Student: What is the target, and where does the binder sit?

Tutor: It is human MGME1, a nuclease that maintains mitochondrial DNA. The site combines a helix with a proline-containing loop and the short helix after it. Structures here, and every verdict on binding, are computed rather than measured.

Student: The target sequence is: VPQNWFPIFNPERSDKPNASDPSVPLKIPLQRNVIPSVTRVLQQTMTKQQVFLLERWKQRMILELGEDGFKEYTSNVFLQGKRFHEALESILSPQETLKERDENLLKSGYIESVQHILKDVSGVRALESAVQHETLNYIGLLDCVAEYQGKLCVIDWKTSEKPKPFIQSTFDNPLQVVAYMGAMNHDTNYSFQVQCGLIVVAYKDGSPAHPHFMDAELCSQYWTKWLLRLEEYTEKKKNQ

The starting 88-residue minibinder is: SPERLEEIIRKLEEAVKLFEEGKIEEALDILWEVLEELLELIEETGDPELYEILLRVMDALDLIEYGRPEEAIRILEEAIRRLEELIE

The predicted pose of the binder on its target:
């Protein structure tokens, strides 16, 4: 149980945006800060189990590919992920001219993989937008806020080389979603809140992506786990 | 500790039952708990058999992700038998 409980939802905010919502999705710039990002908190508080799995995976990959091959492999995975997120921002943006200029961004199995999900996404409110939790002192850069099948969600896009049909196999992804959600719901740059989350896992071969919908109750459960990770991070920094 | 090994066995038996009933997500929650407990015991004991059992449970997790639960169940049942031998 976290020592410093804070609610994920803001009762003073509506989950329905105002009728005067902007026609262009919000894109709050990420500012340099001394406070930690969500991804840094999670990376610095990996469980013993997560560290074990990562190190074993690295050892097996280095054995298979050699150290130089492993470095090339990880660089390519990073580049593919970056291109995937750039393509999604372009596709979901109302600026159609960028899509015409970025044809190579649209040519990937990952984009094919998410086509069936994108058909159910509408009402995009934010893209690649910064969030800050001023009370809990963390920042993040969320991928997307939009309606999915009629529910306003914080949406996080992930690539994977293994199938992830179950949310239990997505490691810290649910924590990342709820951390962004909690920050957004208490960030003065946003006038509305979001109570649902969506993790979309896309595949290089174009196989149908797996969506993992998180309703408000599930988000609250993961929020408690996020608060514990943030508390662990804070304690480690006090001792450094 | 025989008590901790017995608890791991009970959790694995519950996970197998849940897999057989098609309750995949509940079974996965249990398997992740088992991995954590096995890692703690391995750190405390250095027992190489526990490490091998851990690797088999990880193999079962992979098989579940690839939609091969019958093979995963067989591996988990093997892991249970190996744990039972450690208690004897």
């Amino acid at each position: 149980v976290p020592q410093n409980w804070f609610p994920i939802f803001n009762p003073e905010r509506s989950d329905k945006p105002n009728a005067s919502d902007p026609s262009v999705p919000l894109k709050i710039p990420l500012q340099r800060n001394v406070i930690p990002s969500v991804t840094r908190v999670l990376q610095q508080t990996m469980t013993k189990q997560q560290v074990f799995l990562l190190e074993r995976w690295k050892q097996r990959m280095i054995l298979e590919l050699g150290e130089d091959g492993f470095k090339e492999y990880t660089s390519n995975v990073f580049l593919q992920g970056k291109r995937f997120h750039e393509a999604l921002e372009s596709i979901l943006s109302p600026q159609e001219t960028l899509k015409e200029r970025d044809e190579n961004l649209l040519k990937s199995g990952y984009i094919e993989s998410v086509q069936h999900i994108l058909k159910d996404v509408s009402g995009v409110r934010a893209l690649e937008s910064a969030v800050q939790h001023e009370t809990l002192n963390y920042i993040g850069l969320l991928d997307c806020v939009a309606e999915y099948q009629g529910k306003l969600c914080v949406i996080d896009w992930k690539t994977s080389e293994k199938p992830k049909p179950f949310i239990q196999s997505t490691f810290d992804n649910p924590l990342q979603v709820v951390a962004y959600m909690g920050a957004m719901n208490h960030d003065t740059n946003y006038s509305f809140q979001v109570q649902c989350g969506l993790i979309v896992v896309a595949y290089k071969d174009g196989s149908p992506a797996h969506p993992h919908f998180m309703d408000a109750e599930l988000c609250s459960q993961y929020w408690t786990k996020w608060l514990l990770r943030l508390e662990e991070y804070t304690e480690k920094k006090k001792n450094q | 500790s025989p008590e901790r090994l017995e608890e791991i066995i009970r959790k694995l038996e519950e996970a197998v039952k849940l897999f057989e009933e098609g309750k995949i997500e509940e079974a996965l929650d249990i398997l992740w708990e088992v991995l954590e407990e096995l890692l703690e015991l391995i750190e405390e004991t250095g027992d190489p058999e526990l490490y091998e059992i851990l690797l088999r449970v990880m193999d079962a997790l992979d098989l579940i992700e690839y939609g091969r639960p019958e093979e995963a169940i067989r591996i988990l049942e093997e892991a249970i038998r190996r744990l039972e031998e450690l208690i004897e």

Is the binder mutant with L28->N and Y51->T likely to gain or lose affinity?

Tutor: Likely to lose a great deal. Binder L28 rests against target F166 and Q168, and binder Y51 against target F52, whereas the mutant has no reliable placement. Small polar side chains probably cover these aromatic rings poorly, though neither mutation is isolated. The starting design remains the current lead.

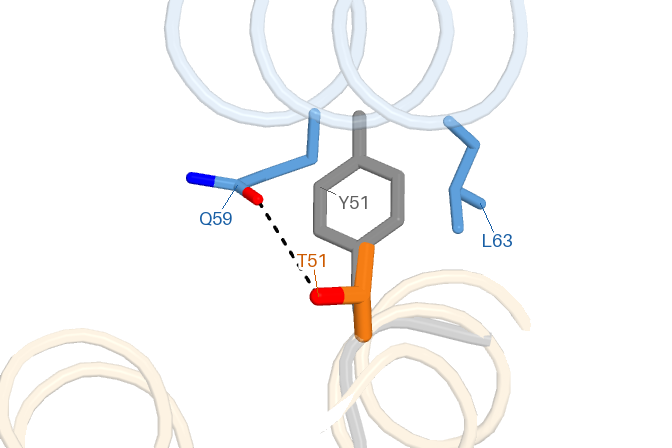
Y51->T near target Q59 and L63, with the old binder overlaid on the new pose, the old side chain gray, the new orange and target residues blue. Here and below, any dashes link polar atoms that lie close in one sampled model; the description keeps to bonds found in a majority of the models.

Student: True or false: with E25->D and E65->D, the binder no longer binds as well as the current lead.

Tutor: False; it is predicted to bind better, and both mutations are kept. Binder residue 25 still touches target Q168. Binder D65 retains the hydrogen bond to target S169 and adds contact with P165. Binder D29 gains a hydrogen bond to Q168, while binder W32 loses its bond to that residue's backbone. Shorter acids may fit more closely here, but their contributions cannot be separated.

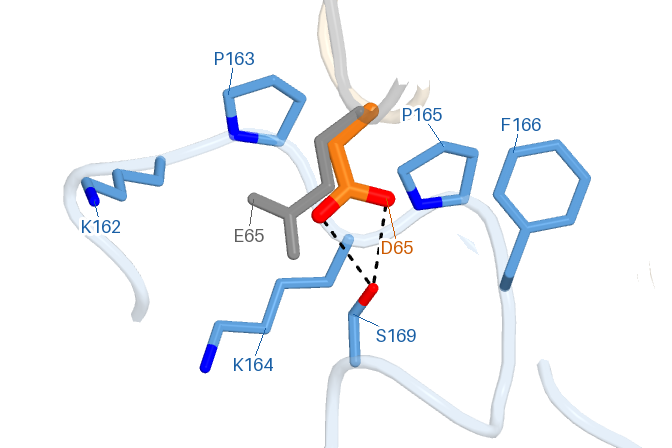
E65->D beside target P163, P165, F166 and S169.

Student: Does D25->Q leave binding intact?

Tutor: Yes, predicted binding is essentially untouched, so the current lead stays. Glutamine meets target Q168 as aspartate does, suggesting that this contact needs no negative charge.

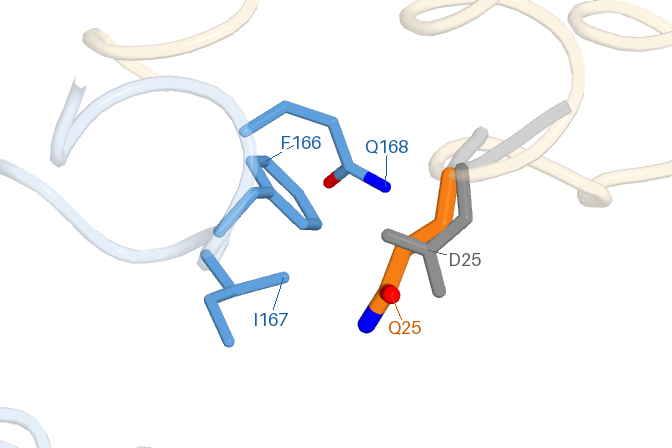
D25->Q beside target F166, I167 and Q168.

Student: Can D25->E, L39->I and E52->L together be regarded as beneficial?

Tutor: No, they are predicted to be inconsequential and are not kept. Binder E25 reaches target F166 as well as Q168. Binder I39 adds target Q49 to its F52 contact, and binder L35 now meets target L53. Binder residue 52 has no steady contact in either form. The added contacts bring no evident benefit.

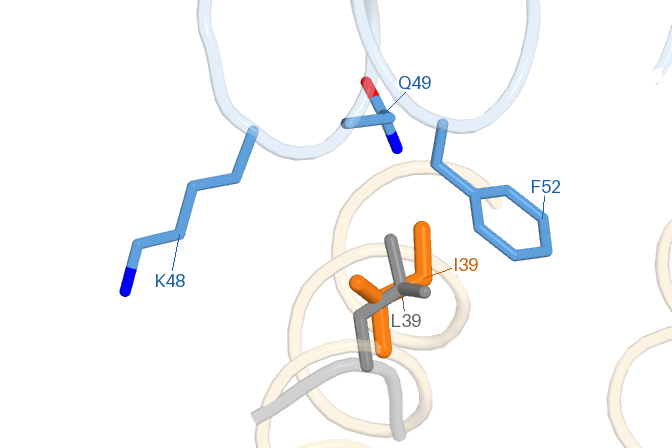
L39->I beside target K48, Q49 and F52.

Student: Relative to the current lead, would D25->E with L39->V raise or lower binding?

Tutor: Neither; binding is expected to hold, and the current lead stays. Binder E25 still touches target Q168, while the smaller V39 trades target F52 for Q49. Binder W32 loses its Q49 contacts, but binder E36 and E43 settle against Q49 and K48 respectively. These shifts may cancel.

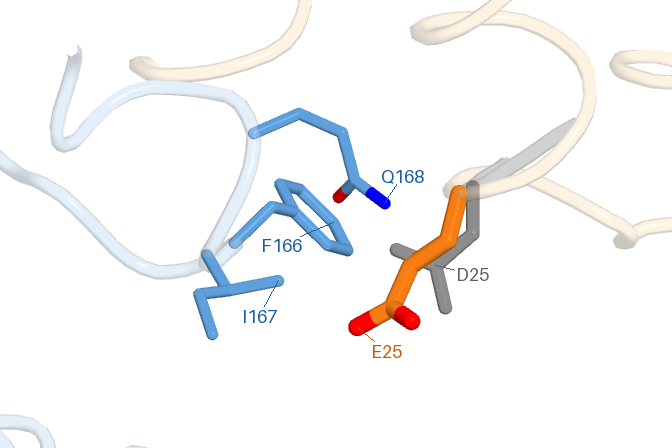
D25->E beside target F166, I167 and Q168.

Student: Would D25->S be considered affinity-maturing?

Tutor: Yes, predicted affinity improves, making this the current lead. Where aspartate simply rests against target Q168, serine hydrogen-bonds with it, including through the backbone. A small hydroxyl side chain plausibly lets the glutamine's amide approach closely.

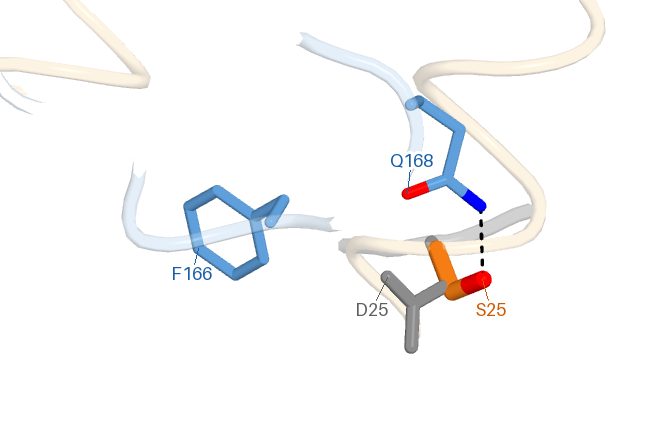
D25->S beside target F166 and Q168.

Student: Is the mutant with S25->E and Y66->L likely to gain or lose affinity?

Tutor: It is predicted to lose slightly, so it is set aside. Binder E25 touches target Q168 without serine's hydrogen bonds. Binder L66 meets target P163 as tyrosine does, but binder I64 loses target F166. Aromatic rings often stack well on proline, although either mutation could be responsible.

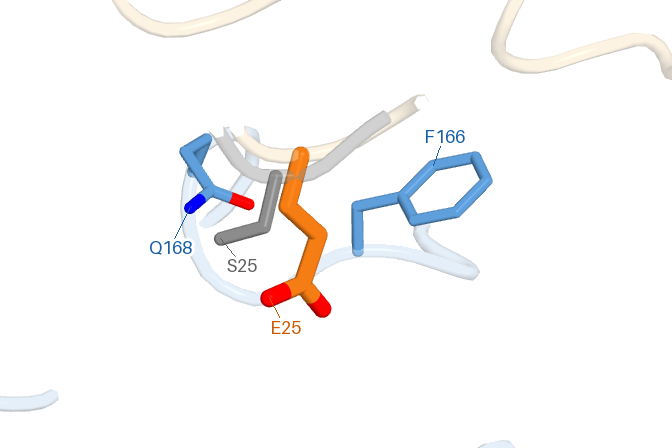
S25->E beside target F166 and Q168.

Student: True or false: with Y51->I, L55->G, D65->N and Y66->M, binding falls below the current lead's.

Tutor: True, predicted binding is far poorer, and the mutant is dropped. The original residues contact target F52, R56, P165, S169 and P163; their replacements yield no dependable pose. Glycine removes a side chain and may destabilize the binder's third helix, but no single mutation can be blamed.

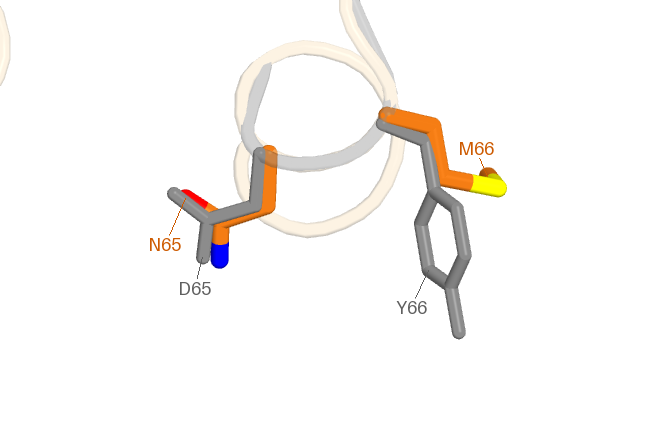
D65->N and Y66->M, with the old binder overlaid on the new pose and no target residue close enough to draw.

Student: Does S25->E with E36->A leave binding intact?

Tutor: Yes, modelled binding is about the same, and the current lead stays. Binder residue 25 exchanges its hydrogen bonds to target Q168 for simple contact. Binder A36 sits against target Q49, which glutamate only grazes. Either that compensates, or serine's bonds matter less than they seem to.

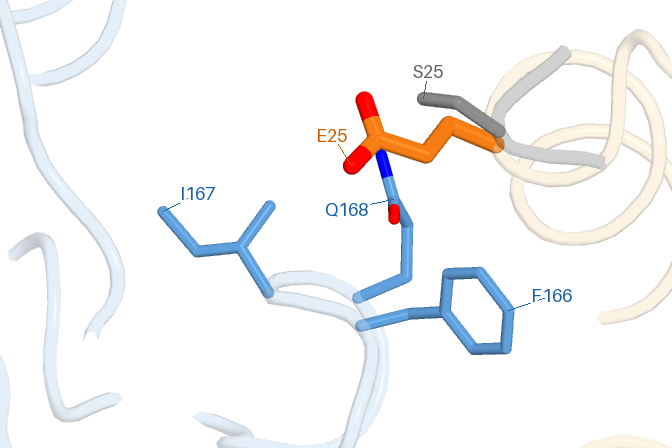
S25->E beside target F166, I167 and Q168.

Student: Is S25->E with E43->Q beneficial for engaging the target?

Tutor: No, it is predicted to make little difference and is not kept. Serine's hydrogen bonds go again, and binder Q43 only brushes target K48, where E43 forms a salt bridge. That bridge seems dispensable, perhaps because water competes for both charges.

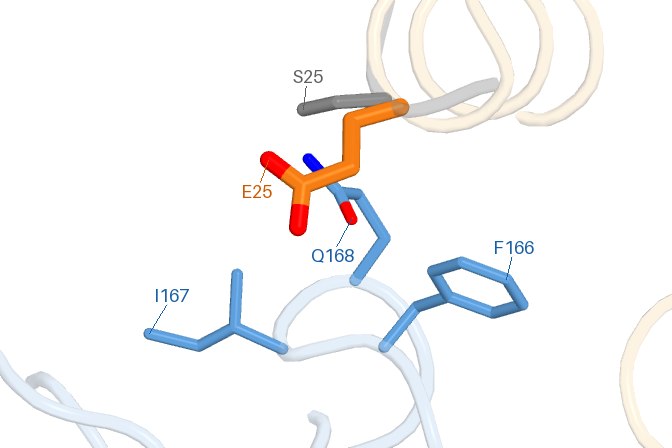
S25->E near target F166, I167 and Q168.

Student: Would S25->E, L35->M, M58->I and L61->M be expected to raise or lower binding?

Tutor: Raise it greatly, by the predictions, and this becomes the current lead. Binder M35 reaches target Q49 and L53, whereas leucine makes no steady contact. Binder I58 keeps target F52 and L53 but gives up R56. Binder E25 lies against target F166 and Q168 without serine's bonds, and residue 61 still lacks a steady partner. Binder W32 regains its bond to Q168's backbone, while binder D29 and E36 settle against Q168 and Q49. Flexible methionine and compact isoleucine may fit the target helix better, but the credit belongs to the whole set.

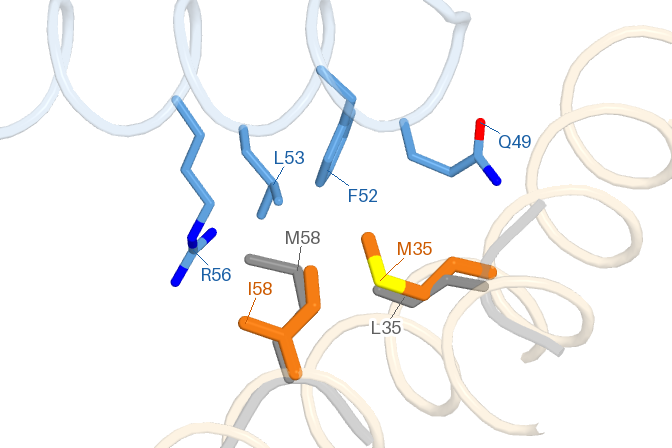
M58->I and L35->M beside target Q49, F52, L53 and R56.

Student: Would M61->W count as affinity-maturing?

Tutor: Yes, computed affinity rises slightly, and the mutation joins the current lead. Unlike methionine, tryptophan reaches target Q168 and hydrogen-bonds to S169. Its large ring, carrying an NH donor, probably spans a gap. Binder W32 loses its bond to Q168's backbone, which may limit the gain.

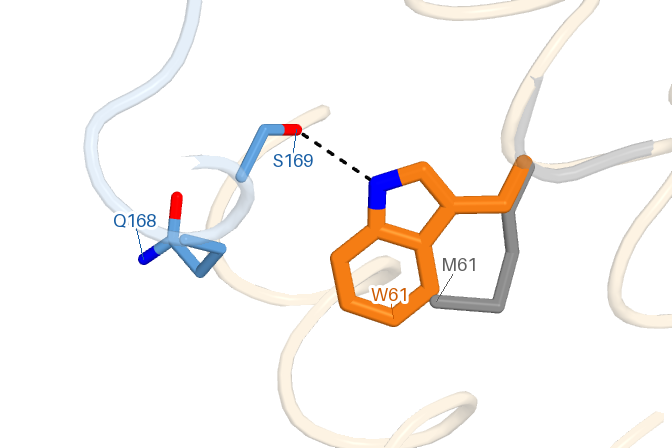
M61->W beside target Q168 and S169.

Student: Is the mutant with L39->I, E52->L and Y66->E likely to gain or lose affinity?

Tutor: A large loss is predicted, so the current lead stays. Binder L39 contacts target K48, Q49 and F52, and binder Y66 contacts P163, but the mutant cannot be placed reliably. The first two mutations are tolerated in an earlier background, so suspicion falls on putting a charge against nonpolar proline. That remains an inference.

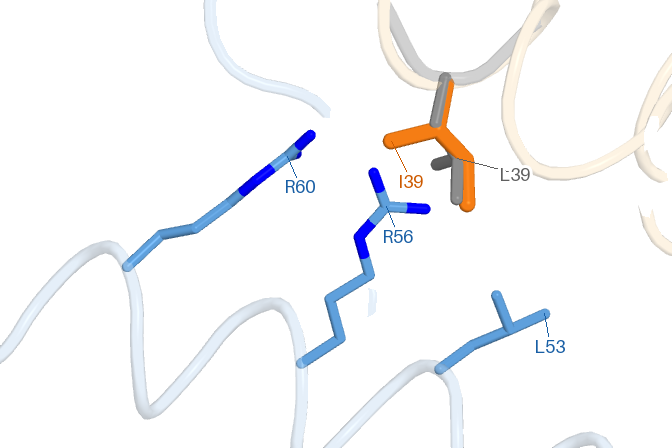
L39->I near target L53, R56 and R60, with the old binder overlaid on the new pose.

Student: True or false: with D65->R, the binder no longer binds as well.

Tutor: True, it is predicted to bind far less well, and D65 stays. Aspartate touches target P165 and hydrogen-bonds to S169; with arginine, no convincing complex emerges. A long, positive side chain probably crowds this spot and may be repelled by nearby target lysines.

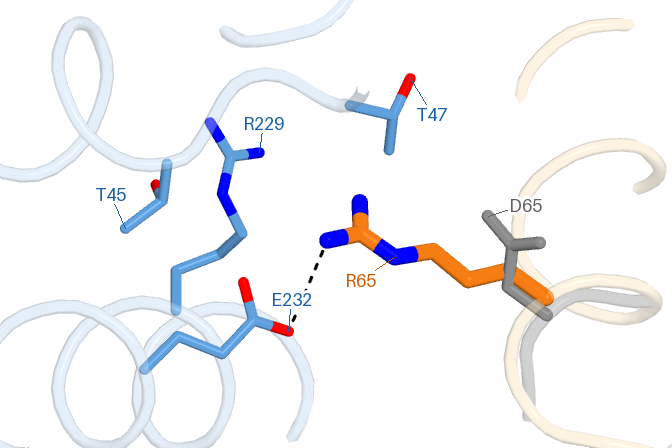
D65->R near target T45, T47, R229 and E232, with the old binder overlaid on the new pose.

Student: Does L55->E leave binding intact?

Tutor: No, it severely impairs predicted binding and is dropped. Binder L55 lies against target F52 and R56, while the mutant's placement is uncertain. Glutamate could in principle pair with arginine, but this position seems to need nonpolar contact with the ring and arginine's carbon chain.

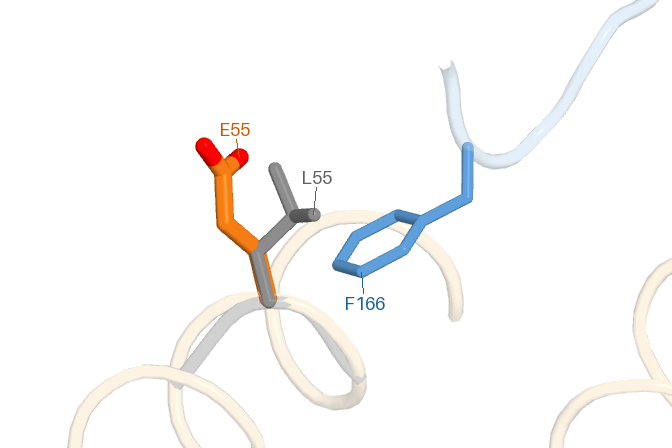
L55->E near target F166, with the old binder overlaid on the new pose.

Student: Which design is best overall?

Tutor: The one carrying L35->M, M58->I, L61->W and E65->D relative to the start, with residue 25 back at glutamate. It is predicted to bind far better than the starting design, through a confidently modelled interface.

Its sequence is: SPERLEEIIRKLEEAVKLFEEGKIEEALDILWEVMEELLELIEETGDPELYEILLRVIDAWDLIDYGRPEEAIRILEEAIRRLEELIE

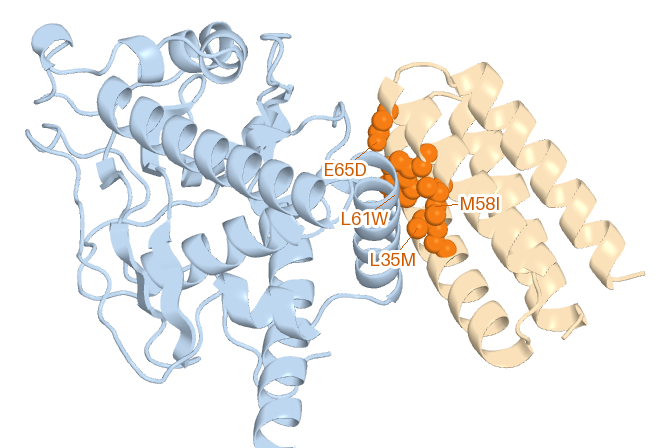
The final complex, with the target pale blue, the binder pale orange and side chains differing from the start as orange spheres.

Student: What does this target want from a binder?

Tutor: The predictions favor hydrophobic coverage of two patches. Binder W32, M35, L39, Y51, L54, L55 and I58 cover the target helix around Q49, F52 and L53. Binder I24, L28 and I64 meet target F166, while Y66 meets P163. At target S169, they favor a short acid at binder position 65 and, slightly, tryptophan at 61. Binder position 25 accepts several polar side chains, and the salt bridge from 43 appears optional. They argue against glutamate at 55 and arginine at 65 and, less certainly because those mutations come in groups, against small polar residues at 28 and 51, glycine at 55 and an acid at 66.